Exploring a minibinder for a HigA2-like protein

The target is a HigA2-like helix-turn-helix domain-containing protein from Gammaproteobacteria.

Target sequence: MEDICITLVDNVWAPCSASSEEADLKRKKARLLIRVRERIVEAGRTANEAAGRLSLSDKQLQALMDGRASEFNLERLLGMASELFSL

Starting binder sequence: SSASFALTQELLEIILEFFDAVEQKGPEELAKEAMKEYKKLRKEGREAEIIEAFENALKEIEAR

Predicted complex (target, then binder):
């Protein structure tokens, strides 16, 4: 069961982060997701074509377009990254 | 497991650095080979070697 919490950090709401390492991981996952999106645009793919090529569900496609990396586990992100050079 | 979590963070960091280097200098062929080796090593449970493999590939790009 995934626990979701929000903490106040310097008067700014942030996702739950028990340590700076967890926050760092989330940022790195987001960077990777952004790279996937950029390669899709560079390849001239529509969102639906990208979903087919990356085997994304409708939820995952929306998360990709919204830049929500938390919807992807690491294995999924790495699989998507491996497709960056085949798009 | 906390060991698996730590490996995940290190792996993601080196892969991001590797992809940045490939984007700037190439060759994309090296990136394809690295991802193929990653999949093999992960399937075989040789996770420590994955990080070394990406580090070696990064060094190769930087030497170019």
């Amino acid at each position: 069961m995934e626990d979701i919490c929000i903490t106040l950090v310097d008067n700014v709401w942030a996702p739950c982060s028990a340590s700076s390492e967890e926050a760092d991981l989330k940022r790195k996952k987001a960077r990777l997701l952004i790279r996937v999106r950029e390669r899709i645009v560079e390849a001239g793919r529509t969102a639906n074509e990208a979903a087919g090529r990356l085997s994304l569900s409708d939820k995952q496609l929306q998360a990709l377009m919204d830049g929500r990396a938390s919807e992807f586990n690491l294995e999924r992100l790495l699989g998507m990254a491996s497709e960056l050079f085949s798009l | 497991s906390s060991a698996s979590f730590a490996l995940t963070q290190e792996l993601l960091e080196i892969i991001l650095e590797f992809f940045d280097a490939v984007e700037q200098k190439g060759p994309e062929e090296l990136a394809k080979e690295a991802m193929k080796e990653y999949k093999k090593l992960r399937k075989e449970g040789r996770e420590a070697e994955i990080i070394e493999a990406f580090e070696n590939a990064l060094k190769e790009i930087e030497a170019r």

Nothing here is measured in a laboratory: all structures and effects on binding are computed predictions.

1. The starting binder has no reliably modelled position on the target, so its Glu13, in helix 1, has no known partners. What would you expect from E13D? Expect stronger binding, probably, and this candidate becomes the current lead. Asp13 rests against the target's Lys28 and forms a salt bridge with it. Since the charge is unchanged, the benefit may come from holding it on a shorter, less flexible side chain.

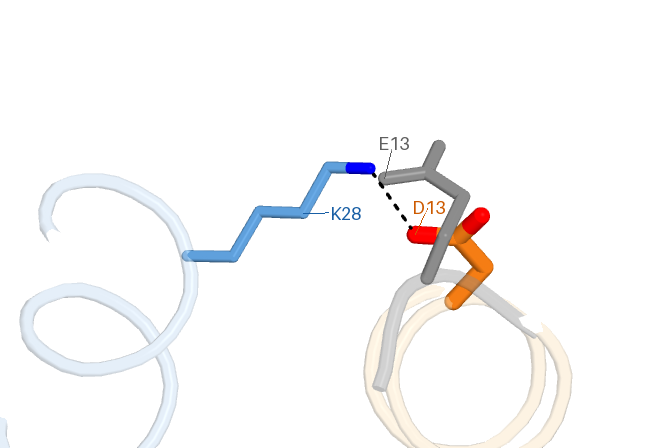
The E13D site with target Lys28, showing the old side chain in gray, the new one in orange and the target residue in blue. Dashes in these pictures mark polar contacts in a single prediction; only those that persist from model to model count as bonds in the text.

2. The binder's Leu16, in helix 1, lies against target Lys28, Arg31 and Leu32. Does L16F leave the target more firmly bound than the current lead does? No, the predicted hold is less firm, and leucine stays. The candidate cannot be placed with confidence, so there are no new contacts to inspect. Perhaps a rigid aromatic ring is too bulky for this space.

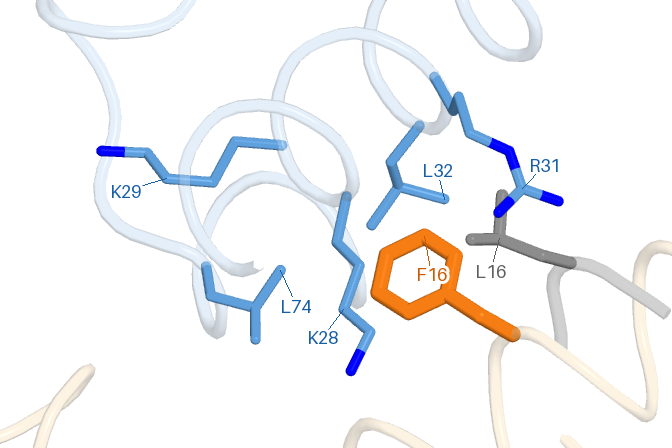
The L16F mutation with target Lys28, Lys29, Arg31, Leu32 and Leu74.

3. Ile15, in the binder's first helix, only grazes target Leu32 and Leu78. True or false: I15M strengthens binding? True, predicted binding improves, and the mutation is kept. Met15 settles against Leu78, probably because its longer, unbranched chain reaches farther. Elsewhere, binder Val22 meets target Phe85 and binder Lys39 meets target Ser82, while binder Phe19 leaves target Arg35 and binder Arg42 loses its hydrogen bond to the backbone of target Glu75.

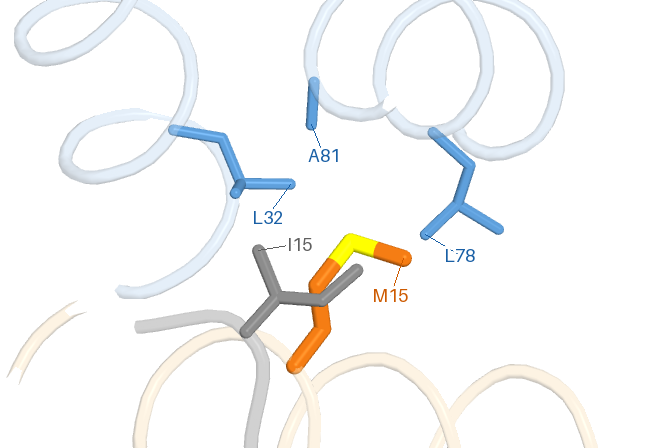
The I15M mutation with target Leu32, Leu78 and Ala81.

4. Farther along helix 1, binder Phe19 nestles among target Leu32, Ala81, Leu84 and Phe85. Is F19Y likely to reinforce the interaction? No, it is predicted to undermine it severely, and the current lead stands. Tyr19 keeps Leu84 and Phe85 and touches target Arg35, but loses Leu32 and Ala81. The added hydroxyl may be costly to bury in this nonpolar patch, forcing the ring to shift.

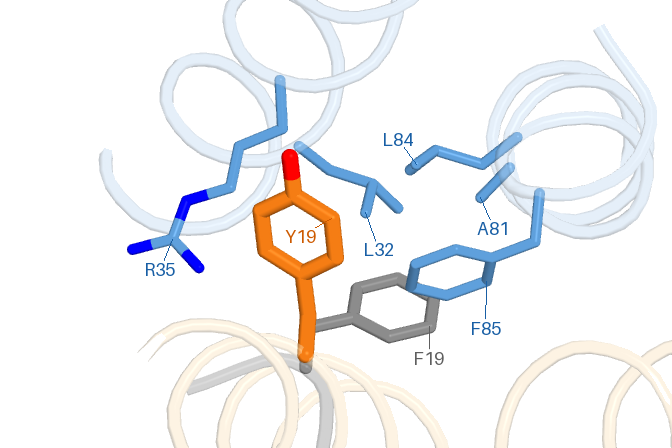
The F19Y mutation with target Leu32, Arg35, Ala81, Leu84 and Phe85.

5. What would you expect if L16V shortened the binder leucine that contacts target Lys28, Arg31 and Leu32? Expect weaker binding, most likely, so the mutation is dropped. Val16 merely brushes Lys28 and Arg31 and no longer reaches Leu32. Together with the phenylalanine result, this suggests that being hydrophobic is not enough here, and that size and shape matter too.

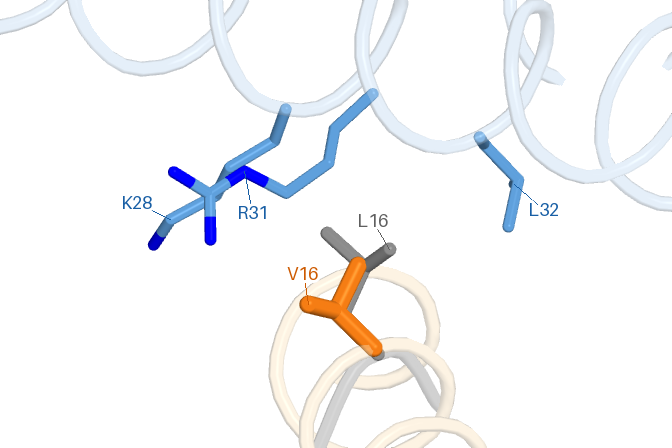
The L16V mutation with target Lys28, Arg31 and Leu32.

6. Binder Leu11, in helix 1, leans on target Leu78. Do you think L11I gives a firmer hold than the current lead has? Yes, the prediction is firmer, and this candidate takes over. Ile11 still contacts Leu78, and the neighboring binder Leu12 now does so too, although binder Val22 parts from target Phe85. The different branching may help by adjusting how the helix sits over Leu78.

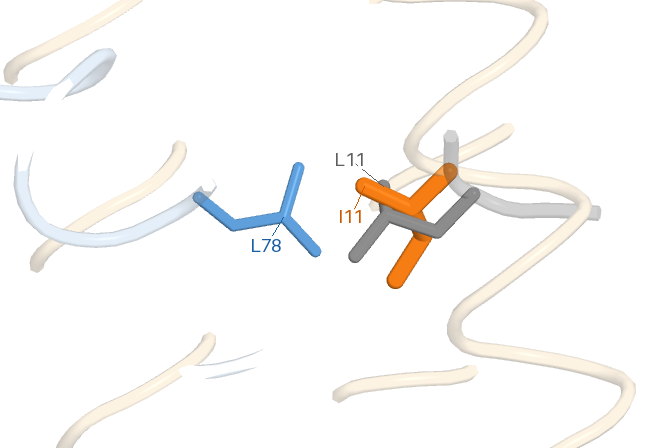
The L11I mutation with target Leu78.

7. Asp20, in the binder's first helix, forms salt bridges with target Arg31 and Arg35. True or false: D20P strengthens binding? False; predicted binding gets much weaker, and aspartate remains. No dependable arrangement of the complex emerges. Proline removes the negative charge and lacks the backbone NH that a helix uses for hydrogen bonding, so lost attraction, a distorted helix or both could be responsible.

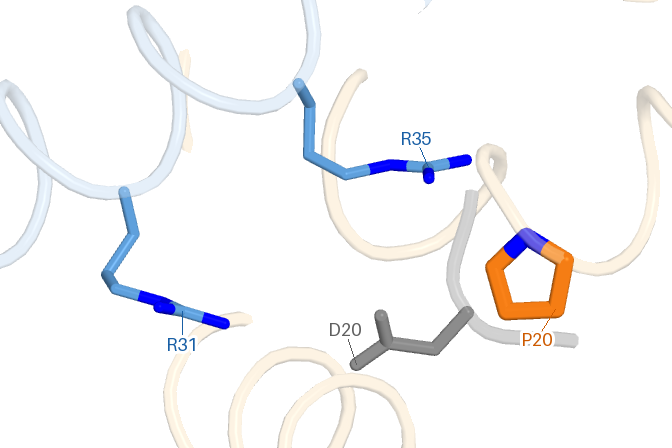
The D20P mutation with target Arg31 and Arg35.

8. In helix 2, binder Lys39 touches target Ser82 and makes a salt bridge with target Glu83. Is K39S likely to reinforce the interaction? No, modelled binding is left about as it is, and the mutation is not adopted. Ser39 contacts target Ser82 and Ser86 and hydrogen-bonds to the Ser82 backbone. Binder Tyr38 gains a hydrogen bond to the backbone of target Leu78 and contact with target Ala81, and binder Arg42 meets Leu78. However, binder Leu12 loses Leu78, and binder Phe19 loses target Leu32 and Leu84. The gains may simply offset these losses and the missing salt bridge.

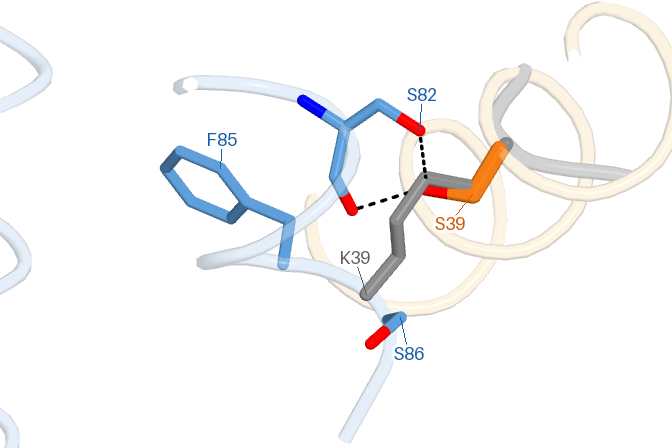
The K39S mutation with target Ser82, Phe85 and Ser86, the old binder laid onto the new pose.

9. In the current lead, binder Phe19 touches target Leu32, Arg35, Ala81, Leu84 and Phe85. What would you expect from F19I? Expect far weaker binding, and the candidate is set aside. Ile19 retains only Phe85. Binder Glu28 and Lys32 both lose contact with Phe85, and the salt bridge from binder Arg42 to target Glu75 disappears. Binder Glu23 also approaches the like-charged target Glu42. New contacts from binder Gln9 to the backbone of target Glu21 and from binder Tyr38 to target Leu78 apparently cannot compensate. Isoleucine branches right beside the backbone, a shape that may fit poorly here.

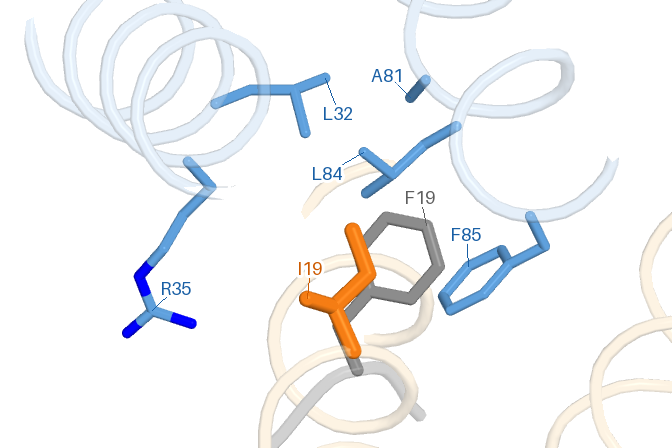
The F19I mutation with target Leu32, Arg35, Ala81, Leu84 and Phe85.

10. Consider binder Leu16 again, set against target Lys28, Arg31 and Leu32. Does L16K leave the target more firmly bound? No, much less firmly according to the prediction, so the current lead is unchanged. The binder's placement becomes uncertain. A plausible reason is that lysine gives up leucine's compact nonpolar surface while bringing a positive charge close to Lys28 and Arg31.

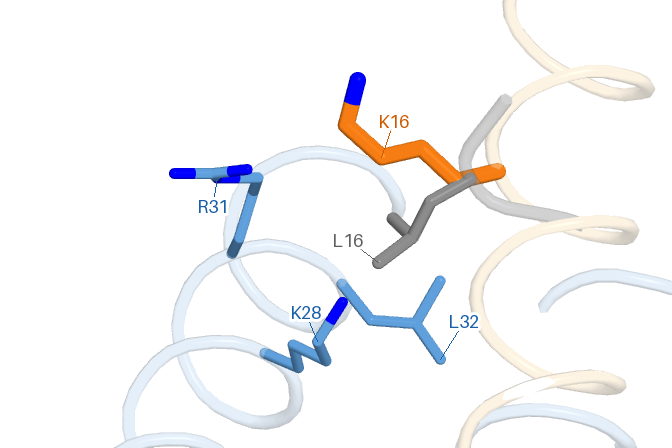
The L16K mutation with target Lys28, Arg31 and Leu32.

11. The binder's Tyr38, in helix 2, rests on target Ser82. True or false: Y38F strengthens binding? False; computed binding weakens, and tyrosine is retained. Phe38 touches both Ser82 and target Leu78, and binder Val22 regains target Phe85, but binder Leu12 loses Leu78. These exchanges do not clearly explain the decline, though the result suggests that the hydroxyl is useful.

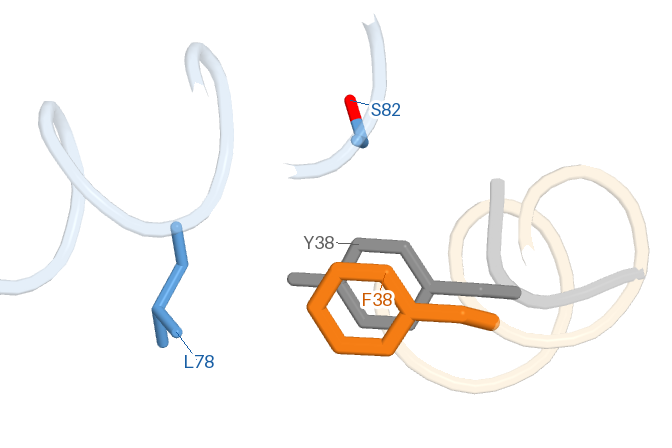
The Y38F mutation with target Leu78 and Ser82.

12. Is the interaction likely to be reinforced by Y38E, which puts an acid in place of the binder ring lying on target Ser82? No, it is likely to be greatly undermined, and Tyr38 stays. The prediction yields no trustworthy bound structure. As phenylalanine costs less than glutamate, the aromatic ring probably supplies packing that a flexible, charged chain cannot replace.

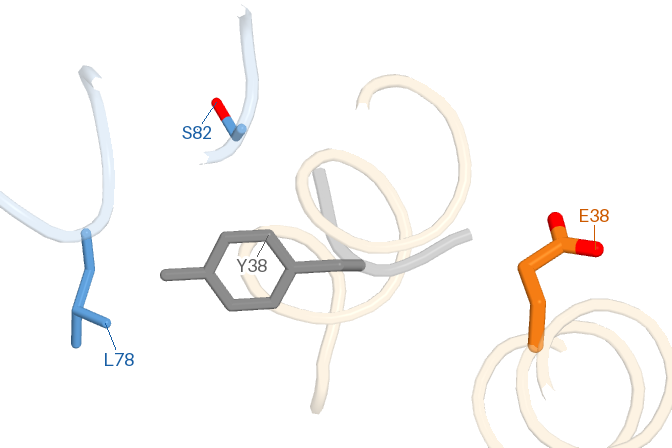
The Y38E mutation with target Leu78 and Ser82, the candidate laid onto the earlier design's pose.

13. What would you expect if L16Q placed a neutral, polar side chain where binder Leu16 meets target Lys28, Arg31 and Leu32? Expect much weaker binding, so leucine is kept. Where this candidate would sit is unclear. Since glutamine is uncharged, repulsion is probably not the whole explanation for the lysine result. The position seems to need a nonpolar group, with more reach than valine and less bulk than phenylalanine.

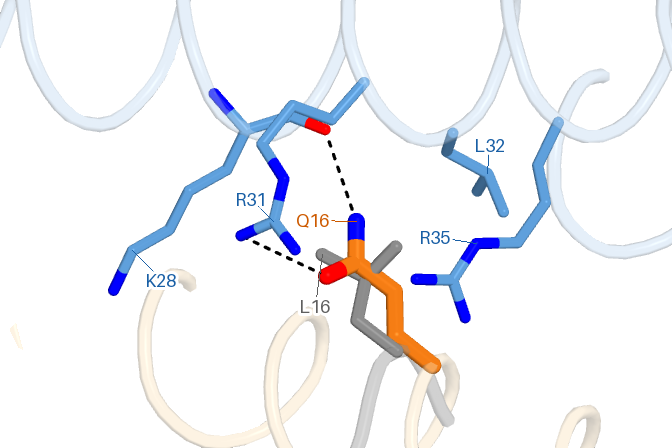
The L16Q mutation with target Lys28, Arg31, Leu32 and Arg35.

14. Binder Leu12, in helix 1, is tucked among target Lys28, Leu32, Leu74 and Leu78. Would you say L12E holds the target more firmly than the current lead? No, the modelled hold is far less firm, and the mutation is discarded. No well-defined complex results. Glutamate could in principle pair with Lys28, but burying its charge among leucines probably costs much more than that pairing could return.

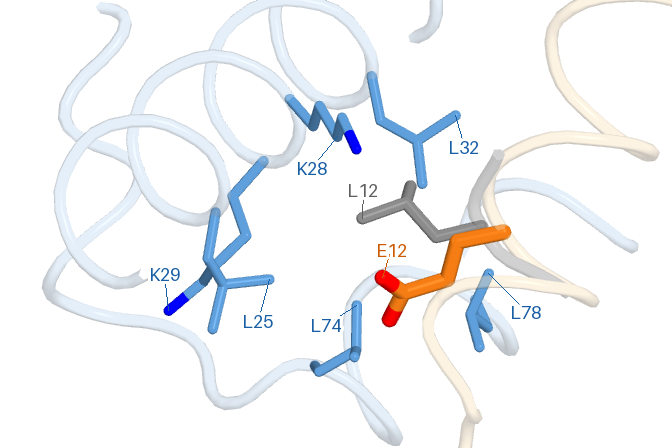
The L12E mutation with target Leu25, Lys28, Lys29, Leu32, Leu74 and Leu78, the candidate laid onto the earlier design's pose.

15. Binder Phe19 lies against target Leu32, Arg35, Ala81, Leu84 and Phe85. True or false: F19L strengthens binding? True, predicted binding improves, and this candidate becomes the current lead. Leu19 touches Phe85, and its backbone hydrogen-bonds to Arg35. Binder Met15 now reaches target Leu32, binder Met35 meets target Ser86, and binder Lys32 moves from Phe85 to target Leu87. Binder Glu28 and Ala31 also leave Phe85. Because isoleucine is the same size and fares badly, shape is the likelier explanation: leucine branches farther from the backbone and suits a helix better, which may let both helices settle differently.

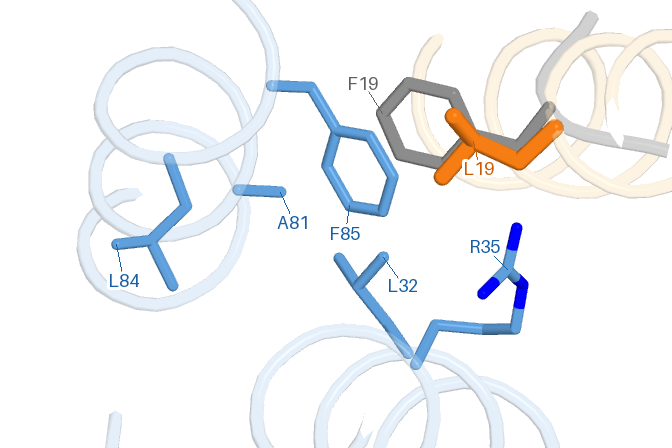
The F19L mutation with target Leu32, Arg35, Ala81, Leu84 and Phe85.

16. Lys36, in the binder's second helix, makes only glancing contact with target Ser86. Is K36R likely to reinforce the interaction? No, predicted binding is essentially unchanged, and lysine stays. Arg36 forms a hydrogen bond to the Ser86 backbone, but such a bond may add little at the rim of an interface, where water competes for it.

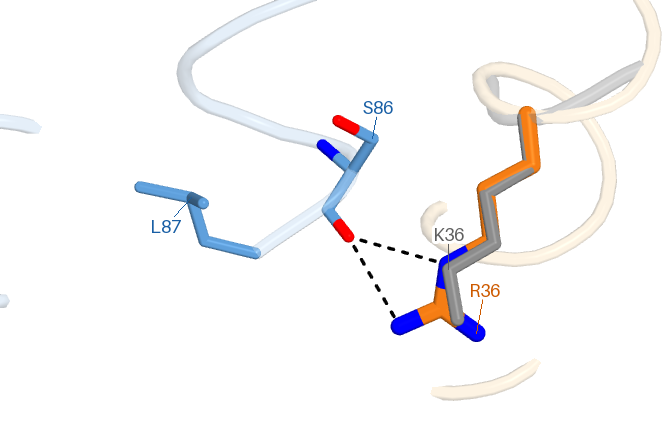
The K36R mutation with target Ser86 and Leu87.

The best design overall carries E13D, I15M, L11I and F19L. It is predicted to bind far better than the starting binder, and its interface is modelled with confidence.

Final binder sequence: SSASFALTQEILDIMLEFLDAVEQKGPEELAKEAMKEYKKLRKEGREAEIIEAFENALKEIEAR

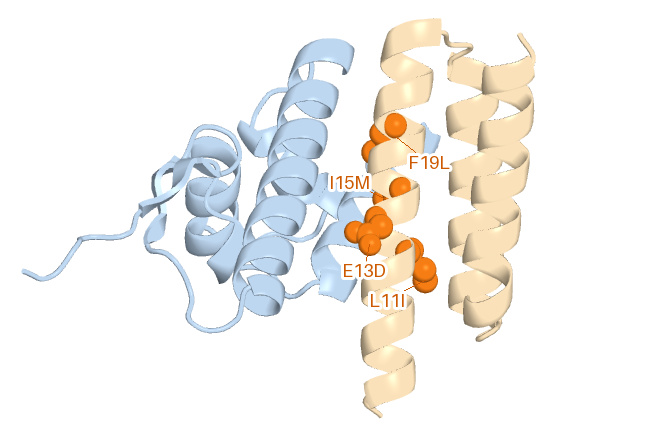
The whole final complex, with the target in pale blue, the binder in pale orange and the side chains that differ from the start as orange spheres.

The predictions favor a binder whose first helix presents a nonpolar face to target Leu32, Leu74, Leu78 and Phe85. That face has isoleucine at binder position 11, methionine at 15, and leucine at 12, 16 and 19. Acidic residues run alongside it: binder Asp13 pairs with target Lys28, and binder Asp20 with target Arg31. The final model also pairs binder Glu23 with target Arg35 and binder Glu28 with target Arg39, although no candidate mutates those positions. On helix 2, tyrosine is favored at 38, against target Leu78 and Ser82, while 36 tolerates arginine and 39 tolerates serine.

The predictions disfavor glutamate at binder positions 12 and 38, loss of the hydroxyl at 38, and proline at 20. At 16, the smaller, bulkier, polar and positively charged replacements all lose ground, and at 19, tyrosine and isoleucine are both costly. At these positions, a side chain's shape and polarity appear to matter more than how many target residues it touches.